Our target was a bacterial flagellar basal-body/hook protein C-terminal domain-containing protein.

Target sequence: MIMATTLDHAFKVNTSGIITQRVKMTTIAENLANLMTLKDEETGLPYQKKYVTFEATGDGVRVSDIGRSTDPFARYFDPAAPQSDENGYFYLPNVDMPSEMVNLKYTEVMFEVNSNAFKLTKQMYQTATELMK

Starting minibinder sequence: DDEFEEALDELLDKLKELRKYLKKFYKKKEKDDDDDEDEIETAAKAITKFIKVLKAIDKILDDIQ

Backbone model:
Amino acid sequence: MIMATTLDHAFKVNTSGIITQRVKMTTIAENLANLMTLKDEETGLPYQKKYVTFEATGDGVRVSDIGRSTDPFARYFDPAAPQSDENGYFYLPNVDMPSEMVNLKYTEVMFEVNSNAFKLTKQMYQTATELMK
Amino acid sequence: DDEFEEALDELLDKLKELRKYLKKFYKKKEKDDDDDEDEIETAAKAITKFIKVLKAIDKILDDIQ
Repeated sequence: MIMATTLDHAFKVNTSGIITQRVKMTTIAENLANLMTLKDEETGLPYQKKYVTFEATGDGVRVSDIGRSTDPFARYFDPAAPQSDENGYFYLPNVDMPSEMVNLKYTEVMFEVNSNAFKLTKQMYQTATELMK
Repeated sequence: DDEFEEALDELLDKLKELRKYLKKFYKKKEKDDDDDEDEIETAAKAITKFIKVLKAIDKILDDIQ
């Protein structure tokens, strides 16, 4: 009874970590895919970086919000460019590739940790179940 | 279960591959401005494949829950 409850908690913690890191991977991949998206069809503005916030639960973590960054767009002066405004500036998404690559590495590490912990917890649960038979 | 664990391993492999291509692309862009059309296309393909794996994992997670 007590051992089974502890293993269930471990599963929930590991699973919540996998789920949250996967959501973050999705936002990073979308941000990278849209590095040069000068016009988002939904807003008419350059692509706005997606971000994910998390909140703690009793059995791990969950996604709290998926939002769009209000950081300033990157601005470039090129009056000859067709996308430039009346002042000669054009704007790029507020996505910073080096920052996304760092976040991707961090997410990779955390995903691997949670994945390995999940596999270990599953082995412990299977072993405990076989011993009870 | 076993399908889920295999999906986790595949996602990790694709993520490592994606990071390799992005690091190569960023490092080359930093050194000069000569755009290599093949390398840009390769990075875009890697991102697309990674997104497909993520969507497959979403489906597996929905089925478990």

All the structures and binding effects that follow were predicted by computer, and none was measured.

We began with F25Y, in the binder's first helix. The starting design, our reference, could not be placed reliably on the target, so F25 had no known partners. Predicted binding stayed about the same, and the reference stood. Adding a hydroxyl to the ring left the placement just as uncertain.

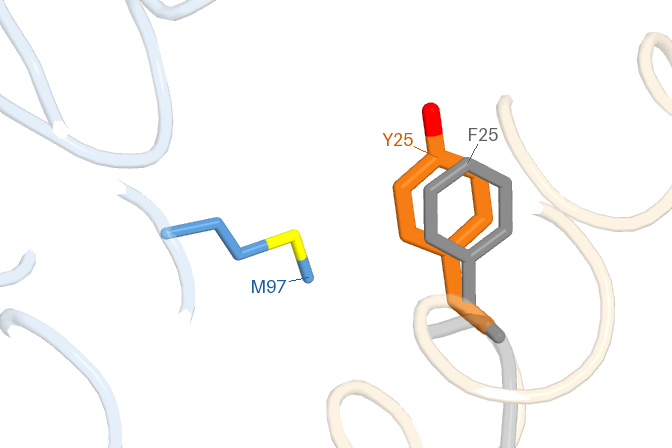
F25Y near target M97, with the old side chain in gray, the new one in orange and the target in blue. These views use one predicted model apiece and draw its polar contacts as dashes; the description keeps to bonds found in a majority of the models.

D9E/I47N lengthened an acidic side chain in the first helix and made a hydrophobic one polar in the second, at positions whose contacts were also unknown. Together they were predicted to weaken binding. Asparagine suits helices poorly and may have been responsible, but no clear complex emerged, and the two changes could not be judged separately.

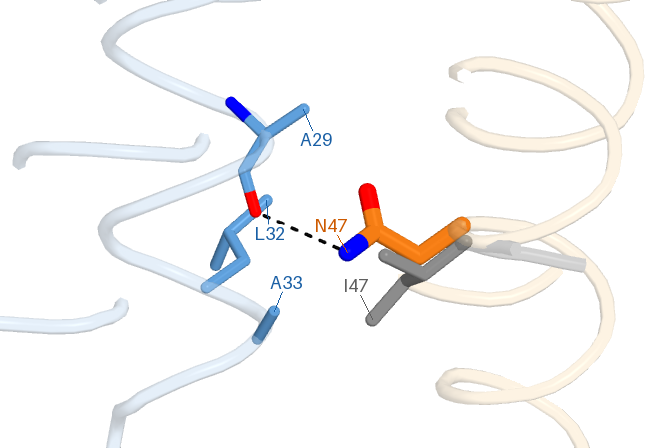
I47N, shown with target A29, L32 and A33.

Next came L8Q, which put an amide in place of a first-helix leucine with no assigned partners. The prediction was for weaker binding. There was still no dependable interface to inspect, though the result suggested that hydrophobic character mattered here.

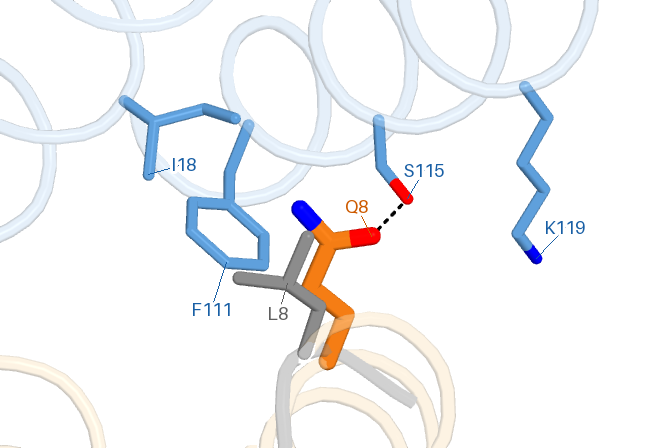
L8Q, shown with target I18, F111, S115 and K119.

Further along that helix, R19H exchanged a long, positive side chain for a shorter, mostly neutral ring. This made little difference to predicted binding. The binder remained unplaced, so we learned little about what arginine might offer in a formed interface.

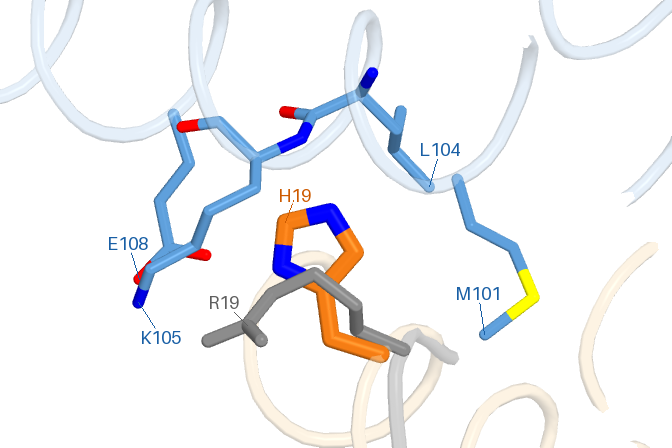
R19H beside target M101, L104, K105 and E108.

What about E5I, which replaced a charge near the binder's N-terminus with a branched hydrocarbon? Binding was predicted to be essentially unchanged. Extra hydrophobic surface at this spot was apparently not enough to settle the binder on the target.

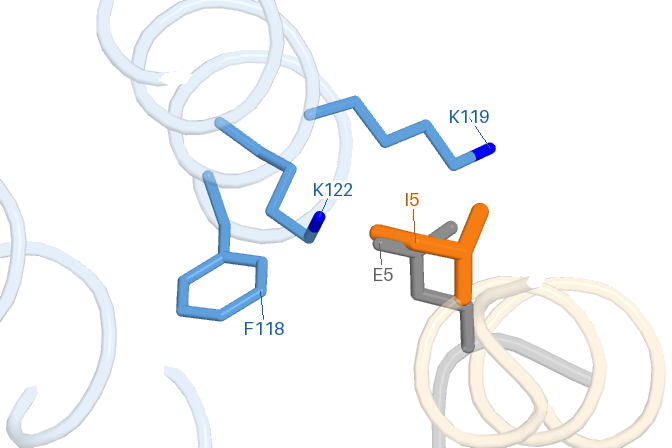
E5I beside target F118, K119 and K122.

L8V returned to binder position 8, its partners still unknown, with a smaller hydrophobic residue. Valine was predicted to weaken binding. We had no trustworthy contacts to explain this, but its shorter reach and lower helix propensity were both plausible causes.

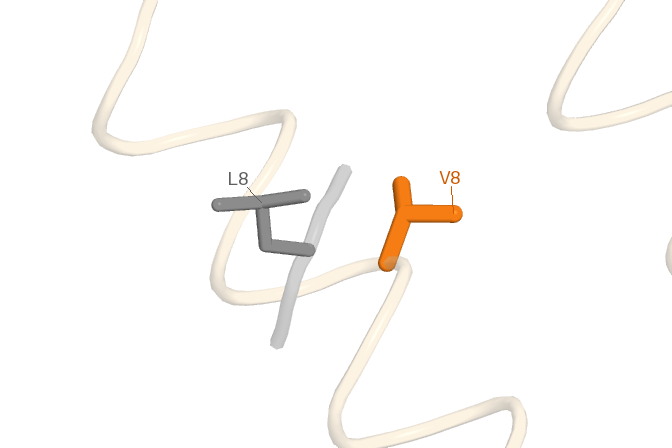
L8V, with the old binder laid onto the new pose and no target residue near enough to draw.

L15M swapped another first-helix leucine of the unplaced reference for an unbranched side chain of similar size. Predicted binding hardly moved, and the starting design remained the reference. The placement was again unresolved, but methionine probably preserved enough hydrophobic bulk to stand in for leucine.

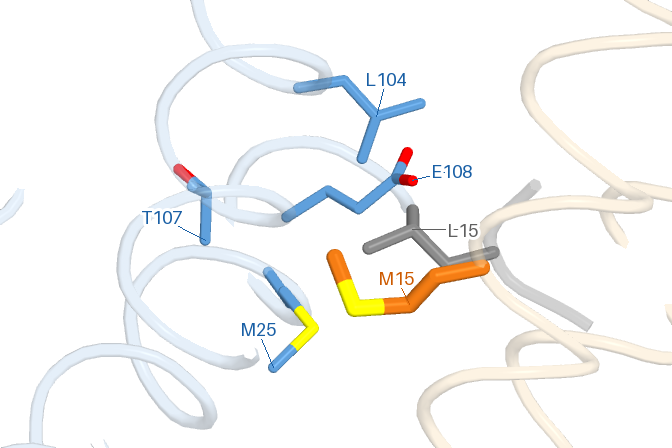
L15M with target M25, L104, T107 and E108.

Over in the second helix, A43L enlarged an alanine that had no established contacts. This change was predicted to strengthen binding greatly, and the design became the new reference. Now we had an interface to read, with the binder's first helix lying along target L104, E108, F111 and S115, and its second against target R22, M25, T26 and A29. Yet L43 itself only grazed target L32 and the loop residue L35, too little to explain so large a gain. Leucine may have steadied the binder's own helices, or tipped the balance toward one docking arrangement.

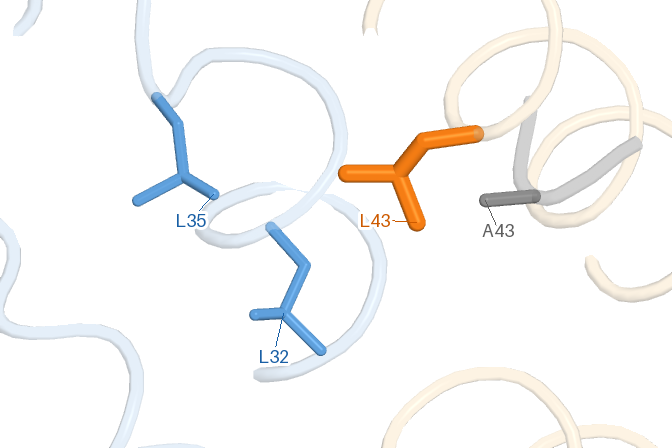
A43L with target L32 and L35.

With L43 carried forward, L8E put a carboxylate where leucine had rested against target I18, F111 and S115. Binding was predicted to weaken sharply, and the binder lost its defined position. The likely reason was that glutamate would have to shed its water beside an isoleucine and an aromatic ring, which offer little in return.

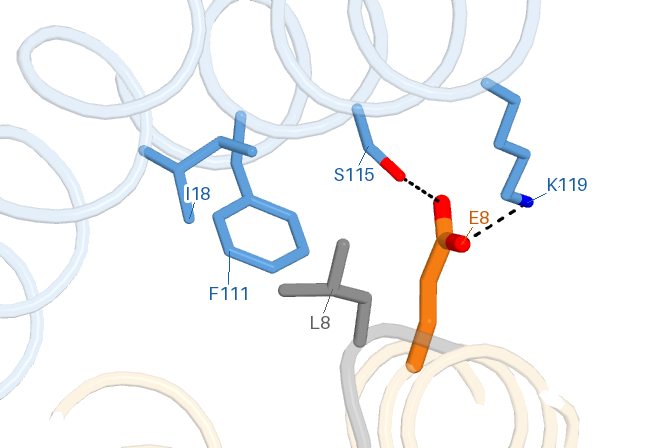
L8E among target I18, F111, S115 and K119.

L15K introduced a positive charge at a leucine that lay against target M25, L104 and E108. The result was much weaker predicted binding, with no reliable docking. One might have imagined a salt bridge to E108, but M25 and L104 make this patch largely nonpolar. Methionine had been tolerated here, albeit in the starting design, so the charge was the likelier problem.

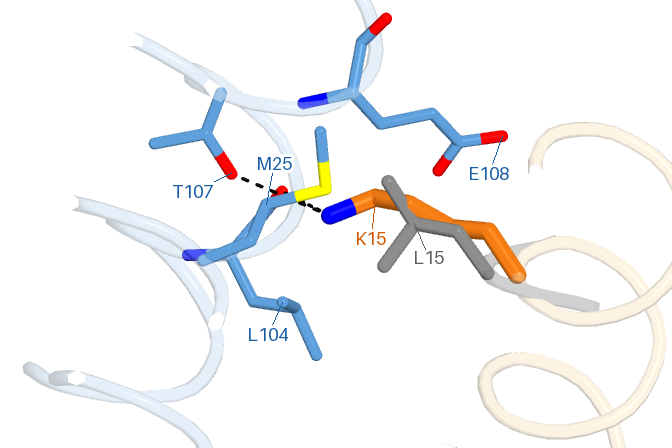
L15K among target M25, L104, T107 and E108.

One helical turn away, L11M altered a leucine that touched target M25 and F111. It was predicted to weaken binding. Methionine kept both partners and also reached target R22, while binder L18 gained a contact with target L104, so the contacts did not account for the loss. Perhaps holding a more flexible side chain still cost more than the added packing repaid.

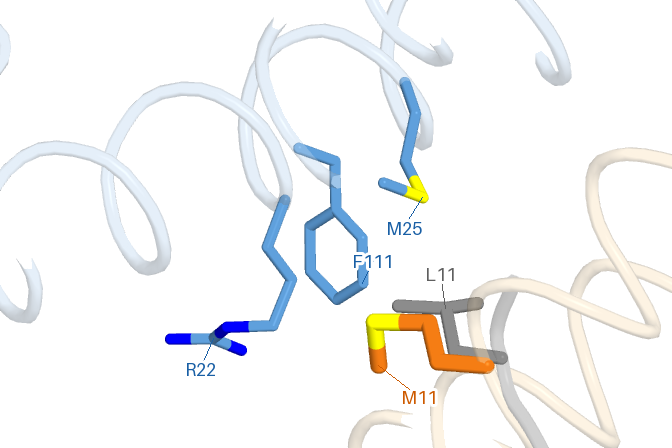
L11M next to target R22, M25 and F111.

F50I replaced a second-helix aromatic ring that sat against target A29. Predicted binding fell steeply, and the complex was no longer well defined. Alanine is small, so a partner must reach in to meet it. Isoleucine may have fallen short, or left a gap between the binder's own helices.

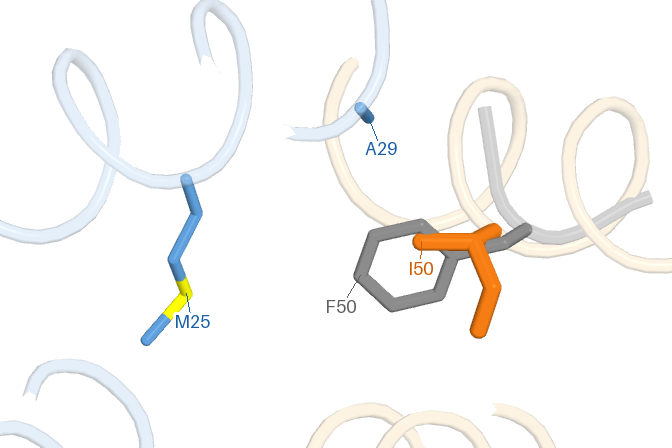
F50I next to target M25 and A29.

L8Y offered an aromatic ring to target I18, F111 and S115, the partners of binder L8. Tyrosine was predicted to weaken binding greatly, leaving no dependable placement. Glutamine, valine, glutamate and tyrosine had now all fared worse than leucine, which suggested that this site needed a particular size and shape as well as a nonpolar surface.

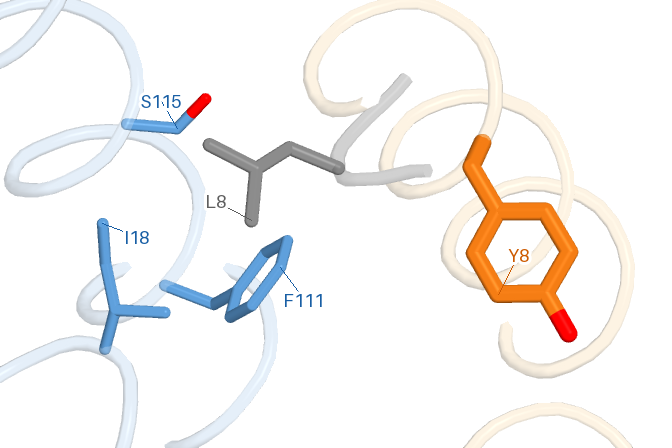
L8Y laid onto the earlier design's pose, with target I18, F111 and S115.

D2W/L54E changed both helices. Binder D2 had formed a salt bridge with target K122, and binder L54 had nestled against target R22, M25 and T26. The pair left predicted binding about where it was, and neither change was kept. W2 only brushed K122, while E54 lost M25, stayed against R22 and T26, and made a hydrogen bond to T26. That bond may have offset the losses, or both positions may simply have been tolerant.

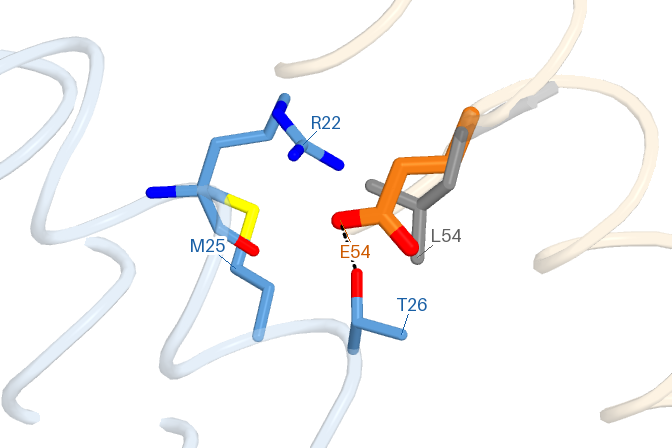
L54E with target R22, M25 and T26.

Back in the first helix, L22I substituted an isomer for a leucine in contact with target L32 and M101. A large loss of binding was predicted, and the binder could no longer be positioned with confidence. Since size and hydrophobicity barely changed, shape was the probable cause. Isoleucine branches closer to the backbone, which restricts where it can point from a helix.

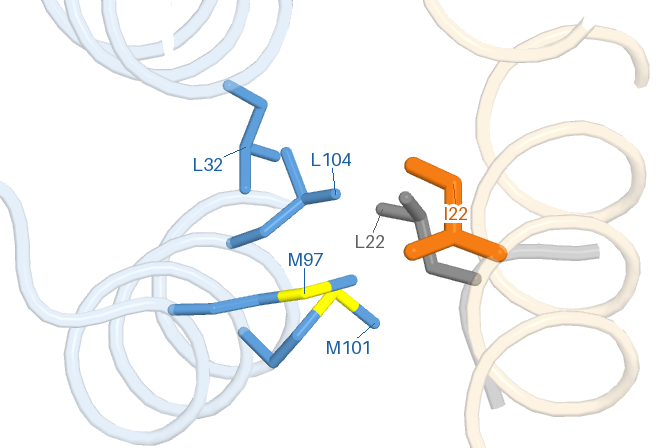
L22I with target L32, M97, M101 and L104.

L11I made the same exchange at the leucine facing target M25 and F111. Here it was predicted to strengthen binding, and this design, carrying I11 and L43, became the reference. Isoleucine touched the same two residues, so new partners were not the explanation. Given the result with methionine, a compact, less flexible side chain may have fitted this surface best.

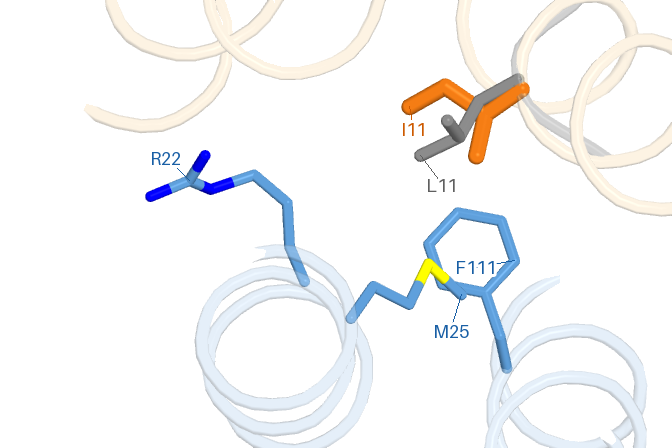
L11I beside target R22, M25 and F111.

L43M/I64M then placed two methionines in the second helix. Binder L43 had lightly touched target L32 and L35, while I64 had made no lasting contact with the target. Stronger binding was predicted, and the design took over as the reference. M43 skimmed L32, L35 and now M97, whereas M64 still had no steady partner. Elsewhere, binder L22 lost target L32 and M101 and lay against M97, while binder F50 lost A29 and lay against M25. The helices may have settled into a better fit, but we could not credit either change alone.

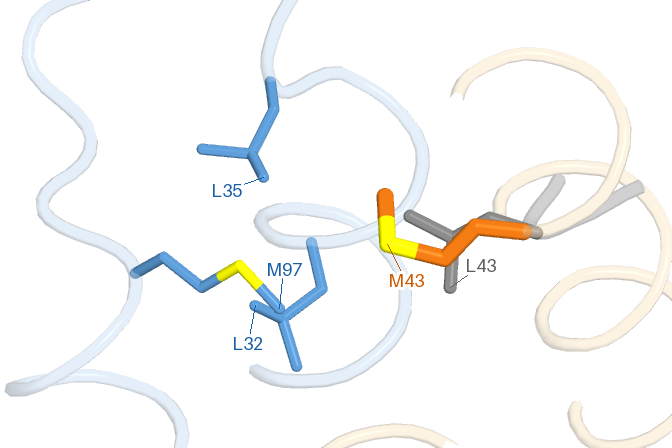
L43M beside target L32, L35 and M97.

That design was the best overall. It differed from the start by L11I/A43M/I64M and was predicted to bind far more strongly, through a confidently modelled interface.

Its sequence was: DDEFEEALDEILDKLKELRKYLKKFYKKKEKDDDDDEDEIETMAKAITKFIKVLKAIDKILDDMQ

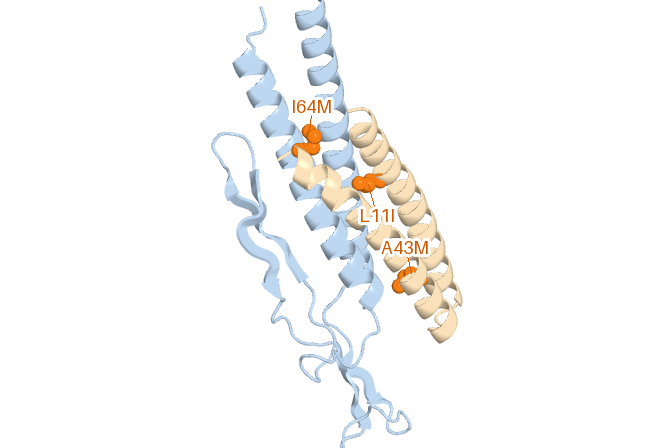
The whole final complex, with the target in pale blue, the binder in pale orange and the side chains that differ from the start as orange spheres.

So what did this target want from a binder? The predictions favored two helices presenting a continuous hydrophobic face. On the first, binder F4, L8, I11, L12 and L15 covered target I18, M25, L104, F111 and F118, while binder L22, F25 and Y26 gathered around target M97. On the second, binder I47, F50, I51 and L54 followed the target helix from R22 to A33. Salt bridges bordered this face, joining binder D2 and E5 to target K122, and likewise D9 to K119, K16 to E112, R19 to E108 and D58 to R22, although their individual worth was not established.

Within the binder, the predictions favored leucine at 8 and 22, isoleucine at 11, a nonpolar residue such as leucine at 15, phenylalanine at 50, and a hydrophobic residue larger than alanine at 43. They argued against putting charge into the nonpolar patches at 8 and 15, resizing the leucine at 8, using methionine at 11 or shrinking the ring at 50. They also warned against treating leucine and isoleucine as interchangeable, since the same exchange was predicted to strengthen binding at 11 and to weaken it greatly at 22.